Recognizing a Streptomyces prevent-host-death protein with a helical minibinder

A surface that mixes exposed hydrophobic side chains with polar strands poses two chemical problems at once: a binder must cover the greasy parts closely, and it must replace the water it strips from the polar ones. The target here, a prevent-host-death protein from Streptomyces or possibly one domain of it, presents such a surface to an 85-residue minibinder. All structures and outcomes below come from computation, and no statement about binding rests on an experiment.

Target sequence: MPISLRAAALRTALERAADEPARLLATPHGIRVYVTAPTDPAAWGRTIAALNSADGWGSTDSSGRTEVWAQIDDEVNP

Starting binder: NSAFDEFLSKEEIEREMRANLRLMRQFEEMMEEAEEEIRRRREEEEGEEEEEEIEELRRILAELLEMAYFAKRNYARLLRALRRQ

In silico complex, binder last:
Amino acid sequence: MPISLRAAALRTALERAADEPARLLATPHGIRVYVTAPTDPAAWGRTIAALNSADGWGSTDSSGRTEVWAQIDDEVNP
Amino acid sequence: NSAFDEFLSKEEIEREMRANLRLMRQFEEMMEEAEEEIRRRREEEEGEEEEEEIEELRRILAELLEMAYFAKRNYARLLRALRRQ
């Protein structure tokens, strides 16, 4: 599945911040990038910088594990 | 940004709210620990290297505060999405 340069940069930034591979999910509105929420403050500083570059961000609970996600909206619509 | 919340189920919204609350508590705990560490270092040791470490802890506190605002904003967004259900 092709992804934009912006989404690829976001994936790279989040993988570096979280020190783990990111999960990508195609949505009707664009691409979401998920990583496990960091547990230390320095990693959080890097992570929030990446999250702030996205079009939207949030968190979710996956069976007691906290994940954070960022979304890059699809720019090819109107 | 409400566009990506429009299609979340009630269960998905509740999961995100639960995770968001967990993050808020985590940030508060990390801030408390950093403040205590600054206080401890000032009482026990002095020196140029110690001041650099205290400044790093202060920078971390500023980032944690920003993250707490992030979490509060997301919680409010999720609450609005839940009310639209």
């Amino acid at each position: 599945m092709p992804i934009s340069l912006r989404a690829a940069a976001l994936r790279t930034a989040l993988e570096r911040a979280a020190d783990e591979p990111a999960r990508l999910l195609a949505t009707p509105h664009g691409i979401r990038v998920y990583v496990t929420a960091p547990t230390d403050p320095a990693a959080w500083g890097r992570t929030i910088a990446a999250l702030n570059s996205a079009d939207g961000w949030g968190s979710t609970d996956s069976s007691g594990r906290t994940e954070v996600w960022a979304q890059i909206d699809d720019e090819v619509n109107p | 940004n409400s566009a990506f919340d429009e299609f979340l189920s009630k269960e998905e919204i509740e999961r995100e709210m639960r995770a968001n609350l967990r993050l808020m508590r985590q940030f508060e705990e990390m801030m408390e620990e950093a403040e205590e560490e600054i206080r401890r270092r000032r009482e026990e040791e002095e020196g140029e290297e110690e001041e650099e470490e205290i400044e790093e802890l202060r920078r971390i506190l500023a980032e944690l505060l920003e993250m707490a605002y992030f979490a509060k904003r997301n919680y409010a967004r999720l609450l609005r999405a839940l009310r639209r259900q």

The target offers a helix bearing Pro41, Trp44 and Ile48, beside a strand that runs through Trp57, Ser59, Thr60 and Asp61. The binder lays its second and third helices across both. Each variant is made from the best design so far, the incumbent, and is compared with it.

The first variant, S2N, is predicted to leave binding essentially unchanged. Ser2, in the binder's first helix, has no lasting contact with the target, and asparagine only grazes the target's Trp69. Binder Ala3 comes to rest against target His29, but these peripheral touches appear to add little. The starting design remains the incumbent.

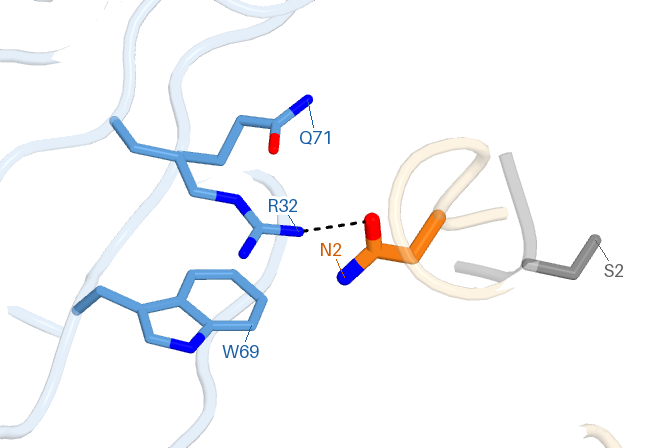
The S2N swap near target Arg32, Trp69 and Gln71, with the old binder overlaid on the new pose, the old side chain gray, the new one orange and target residues blue. The close-ups each come from a single predicted structure, whose polar contacts are dashed; the discussion ignores those that don't recur across predictions.

The swap I60F, in the third helix, is predicted to boost binding greatly. Isoleucine and phenylalanine both lie against the target's Pro41, but the binder shifts its pose with the ring in place. Binder Leu23 now reaches target Ser59, Gln26 reaches Trp44 and Phe27 reaches Trp57, while Ala19, Met67 and Phe70 give up contacts with target Asp61, Trp44 and Ile48, respectively. A flat aromatic face suits a proline ring, and the gain probably reflects both that fit and the reseating of the second helix. This variant becomes the incumbent.

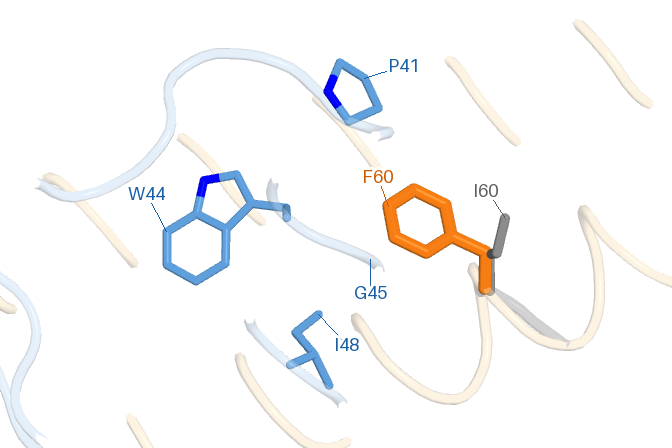
I60F beside target Pro41, Trp44, Gly45 and Ile48, with the old binder overlaid on the new pose.

Farther along the third helix, N74Q is predicted to stabilize the complex. Both amides form a hydrogen bond with the backbone of the target's Trp57, and binder Asn20 actually loses one of its bonds to target Ser59. The contacts therefore do not explain the gain, although glutamine's extra methylene may let it reach its partner with less strain. Gln74 is carried forward.

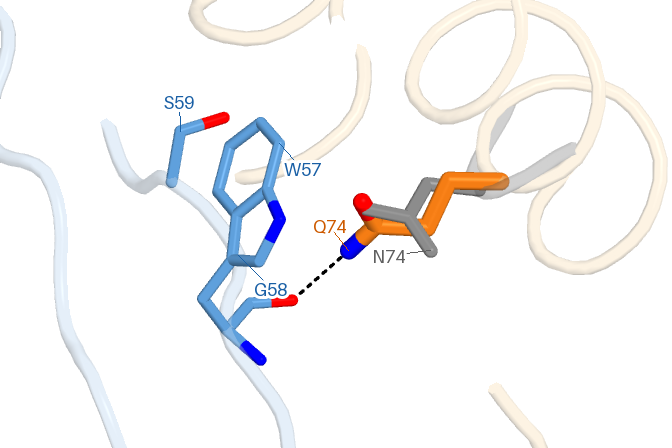
N74Q alongside target Trp57, Gly58 and Ser59.

Predicted binding diminishes with R22F, in the second helix. Arg22 forms a salt bridge with the target's Asp61 and a hydrogen bond with Thr66, whereas phenylalanine merely leans on Thr66. Binder Asn20 recovers its bond to Ser59, but Arg15 loses a backbone hydrogen bond with target Asp61, and Glu16 loses its salt bridge with target Arg32. A rigid ring seems to unsettle this whole polar stretch, and the incumbent stays.

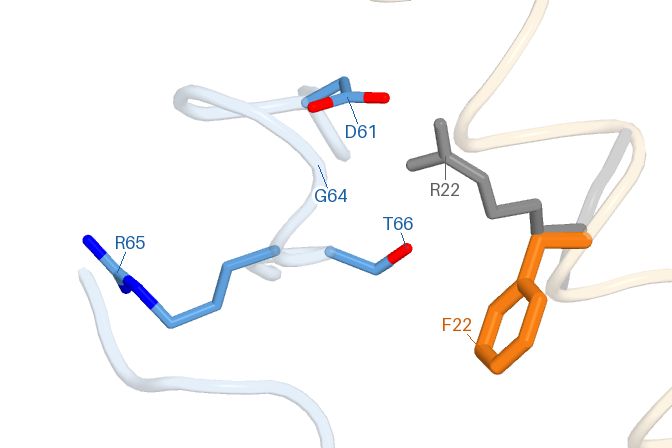
R22F among target Asp61, Gly64, Arg65 and Thr66.

M30L makes no appreciable difference to the predicted stability of the complex. Leucine covers the target's Pro41 and Trp44 just as methionine does, which suggests that this second-helix position needs a medium-sized hydrophobic group and has no special use for sulfur. Met30 is kept.

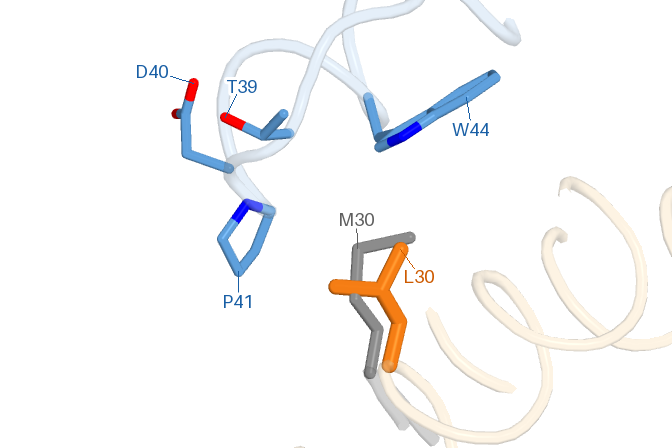
M30L next to target Thr39, Asp40, Pro41 and Trp44.

The combination of A3H, A19L and E63F is predicted to destabilize the complex severely, and the binder can no longer be placed on the target with confidence. In the incumbent, Ala3 has no regular partner, Ala19 sits against the target's Ser59 and Thr60, and Glu63 lies against Ile48. All three replacements add bulk. Crowding where alanine meets the strand is one plausible cause, but this variant cannot separate the swaps, and none is kept.

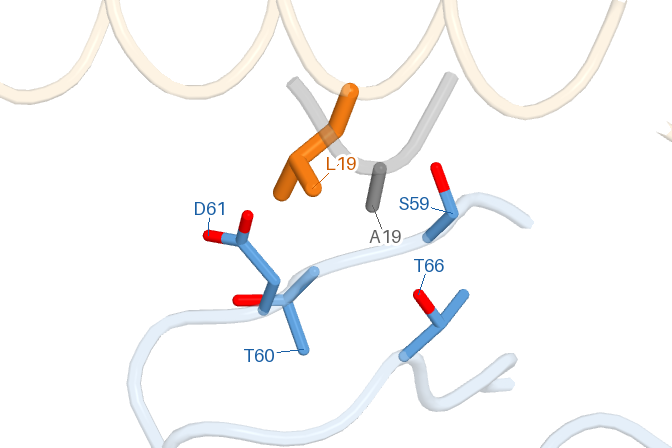
A19L, one of the three swaps, with target Ser59, Thr60, Asp61 and Thr66.

With Q26M, the model predicts diminished binding. Gln26, in the second helix, rests on the target's Trp44 while its amide bonds to the backbone of Pro38. Methionine preserves the contact with the indole but cannot donate that hydrogen bond. The likely cost is a backbone carbonyl left without its partner, so the incumbent retains glutamine.

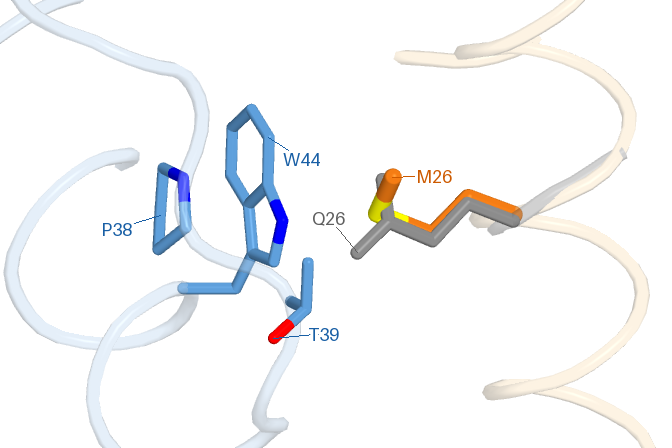
Q26M facing target Pro38, Thr39 and Trp44.

The charge reversal R22E is predicted to have little effect on binding. The salt bridge with the target's Asp61 and the hydrogen bond with Thr66 both disappear, leaving glutamate only brushing Thr66. Binder Gln26 meanwhile exchanges its earlier contacts for a hydrogen bond to target Trp44. Since the salt bridge can be spared, the penalty for phenylalanine here more likely comes from its bulk or hydrophobicity and the disturbance of its neighbors. Arg22 stays.

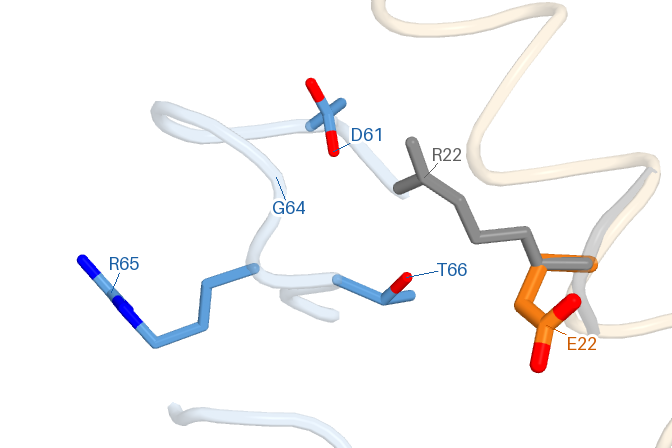
R22E among target Asp61, Gly64, Arg65 and Thr66.

Together, F4R, M67K and F70E are predicted to boost binding. Phe4, which touches the target in the starting design, has no stable contact in the incumbent; arginine there forms a salt bridge with the target's Asp73 and a hydrogen bond with the backbone of Asp55. In the third helix, Lys67 keeps methionine's contacts with target Ile48 and Trp57, extends to Leu51 and bonds to Asn52. Glu70 lies against Trp57, as phenylalanine does, and adds a hydrogen bond to it.

Elsewhere, binder Phe7 meets target Pro28 and Gln26 bonds to Trp44, while Gln74 loses its bond to the Trp57 backbone. Long charged side chains can cover a hydrophobic surface with their methylenes and pair their tips with polar groups at its rim, which may account for the gain. No single swap can be credited, and all three enter the incumbent.

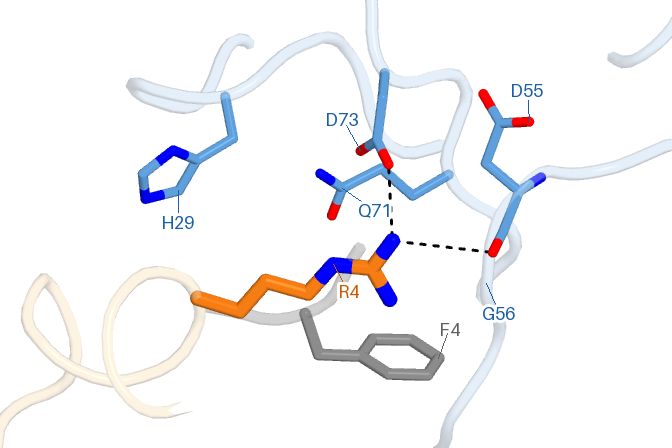
F4R, one of the three swaps, with target His29, Asp55, Gly56, Gln71 and Asp73, the old binder overlaid on the new pose.

For R22E, F60R and E70F in combination, the prediction is a sharp loss of binding, with no reliable docked arrangement. The swaps remove Arg22's bonds to the target's Asp61 and Thr66, Phe60's cover over Pro41 and Gly45, and Glu70's hydrogen bond to Trp57. R22E alone is tolerated in the previous incumbent, and Phe70 is present in earlier designs that dock. Suspicion thus falls mainly on F60R, which puts a charge on a nonpolar patch, though its effect is not isolated. The incumbent stands.

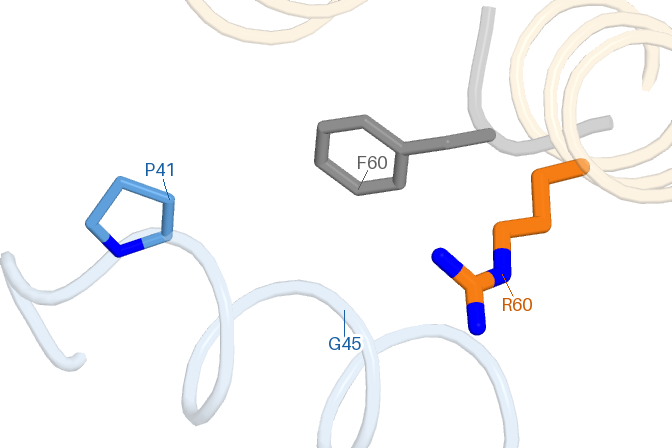
F60R, one of the three swaps, with target Pro41 and Gly45.

On its own, A19M is predicted to destabilize the complex greatly. Methionine keeps alanine's contacts with the target's Ser59 and Thr60 and also reaches Asp61. However, binder Glu16 comes away from Ser59 and Thr60, and Arg15 trades its backbone hydrogen bond with Asp61 for a salt bridge. The larger side chain apparently props the helix off the strand, which would also fit the earlier result with leucine. Ala19 is retained.

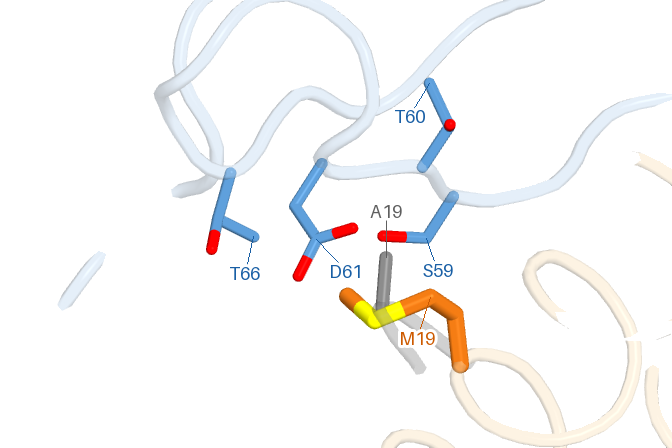
A19M against target Ser59, Thr60, Asp61 and Thr66.

A variant carrying A19G, E35R and E63A is predicted to bind about as well as the incumbent. Gly19 makes a backbone hydrogen bond to the target's Ser59, while binder Asn20 loses its own, Glu16 leaves Ser59 and Arg22 releases Thr66. Position 35 stays clear of the target with either charge, and alanine at 63 still touches target Ile48. Unless opposing effects cancel, a smaller residue is acceptable at 19 and the carboxylate at 63 is dispensable. None of these swaps is adopted.

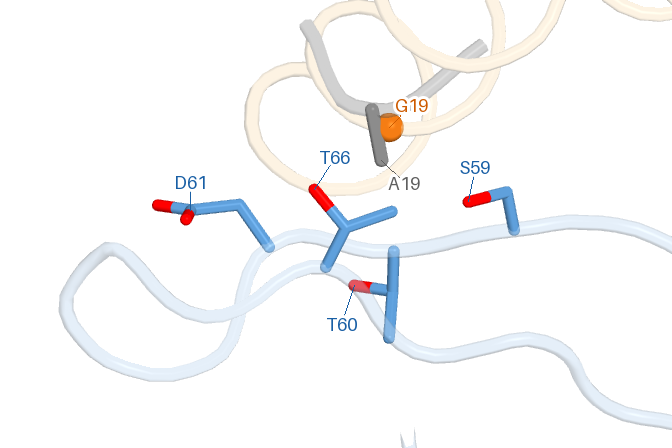
A19G, one of the three swaps, with target Ser59, Thr60, Asp61 and Thr66.

Shortening a second-helix acid by E16D neither boosts nor diminishes predicted binding. Glu16 forms a salt bridge with the target's Arg32 and lies along Ser59 and Thr60. Aspartate gives up Arg32 and Ser59 but forms a hydrogen bond with Thr60. Binder Ala19 gains a contact with target Asp61, and Phe7 slips off Pro28. One polar interaction seems to substitute for another, and Glu16 remains.

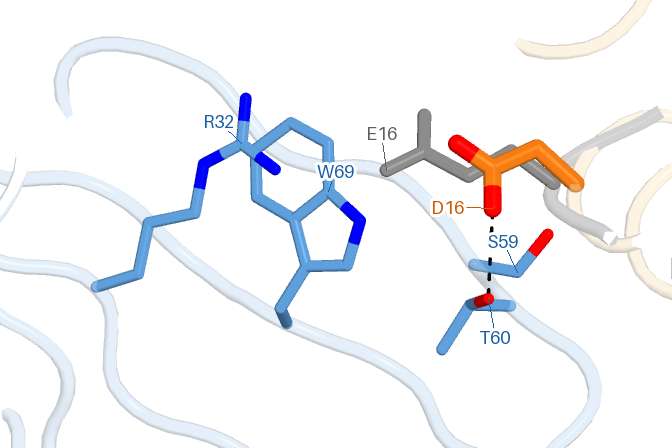
E16D with target Arg32, Ser59, Thr60 and Trp69.

Applied to the present incumbent, S2N again leaves the predicted stability where it is. Neither serine nor asparagine engages the target in any sustained way, so the position appears to lie outside the working interface. Serine is kept.

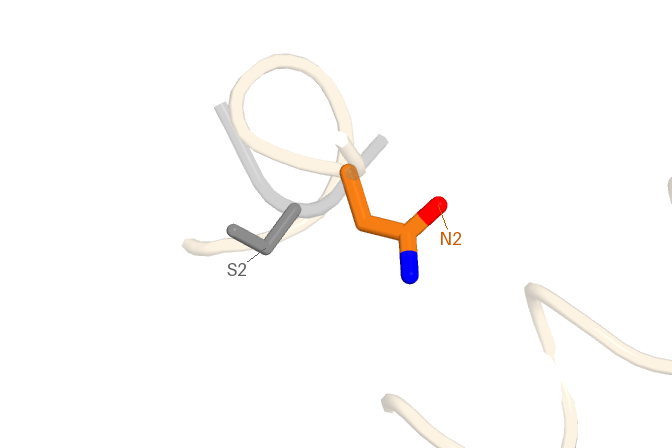
S2N, with no target residue near enough to be drawn.

The swaps M30L, K67Y and E70S together yield no clear change in predicted binding. Leu30 again covers the target's Pro41 and Trp44. Tyr67 matches lysine's contacts with Ile48, Leu51 and Trp57 and bonds to both the side chain and the backbone of Asn52, while Ser70 touches and bonds to Trp57 as glutamate does. Binder Gln74 regains its bond to the Trp57 backbone, but Phe7 leaves target Pro28 and Gln26 loses its bond to Trp44. Packing combined with hydrogen bonding seems to matter more than charge at 67 and 70. The incumbent is unchanged.

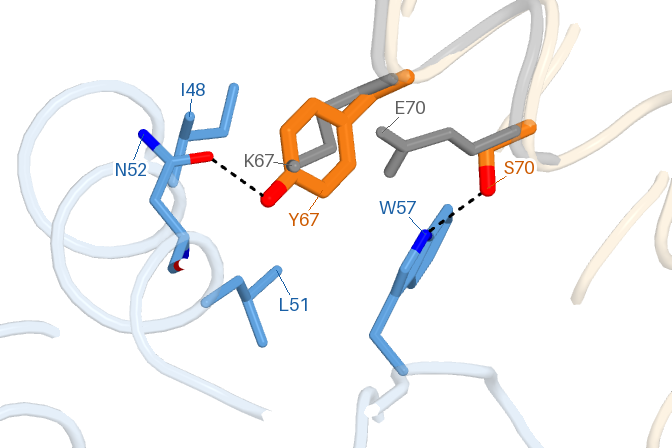
K67Y and E70S with target Ile48, Leu51, Asn52 and Trp57.

A71L, in the third helix, is predicted to be neutral for binding. Alanine already touches the target's Trp57, and leucine finds no additional partner. Binder Gln74 recovers its bond to the Trp57 backbone, while Phe7, Glu16 and Leu23 lose contact with target Pro28, Ser59 and Trp57, respectively. The added bulk appears only to redistribute the packing, and Ala71 stays.

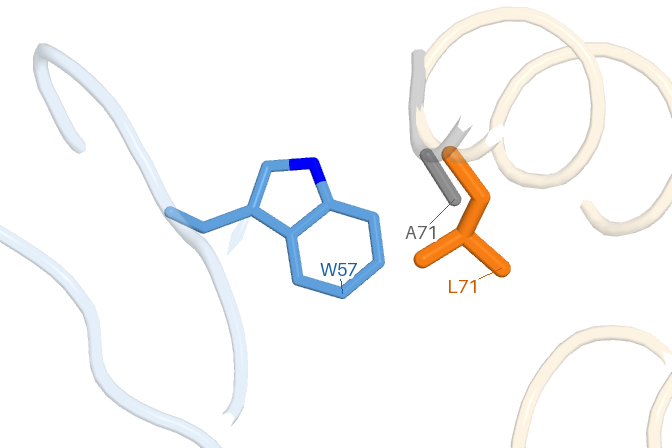
A71L beside target Trp57.

The best design overall is therefore the incumbent carrying F4R, I60F, M67K, F70E and N74Q. It is predicted to bind far more strongly than the starting design, and its interface is modelled with confidence.

Final binder: NSARDEFLSKEEIEREMRANLRLMRQFEEMMEEAEEEIRRRREEEEGEEEEEEIEELRRFLAELLEKAYEAKRQYARLLRALRRQ

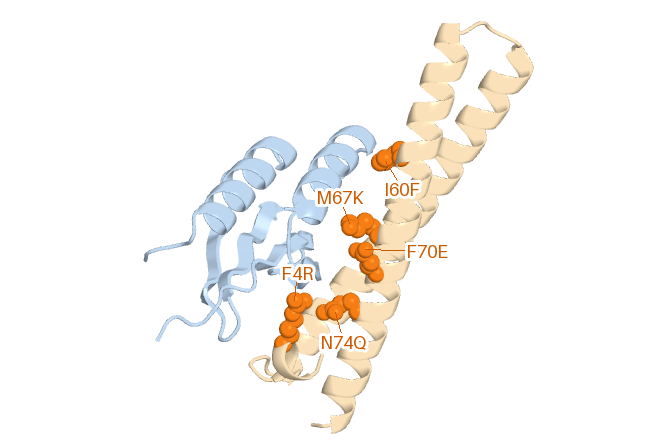
The whole final complex, with the target pale blue, the binder pale orange and the side chains that differ from the start shown as orange spheres.

The predictions favor a hydrophobic center with hydrogen bonds around its edge. Binder Phe60 covers the target's Pro41 and Gly45, while Leu23, Phe27 and either methionine or leucine at 30 gather around target Trp44. At the rim, position 26 is better served by glutamine than by methionine, and 74 by glutamine than by asparagine. Positions 67 and 70 suit side chains that both pack and form hydrogen bonds, with target Asn52 and Trp57 respectively. Arg4, reaching target Asp55 and Asp73, belongs to the same favorable set of swaps.

Against the target's strand from Ser59 to Asp61, the predictions favor close approach, with alanine or perhaps glycine at binder position 19 and polar residues at 16 and 22, whose individual salt bridges can be spared. The things to avoid are bulk at 19, phenylalanine at 22, a residue unable to donate a hydrogen bond at 26 and, probably, a charge at 60.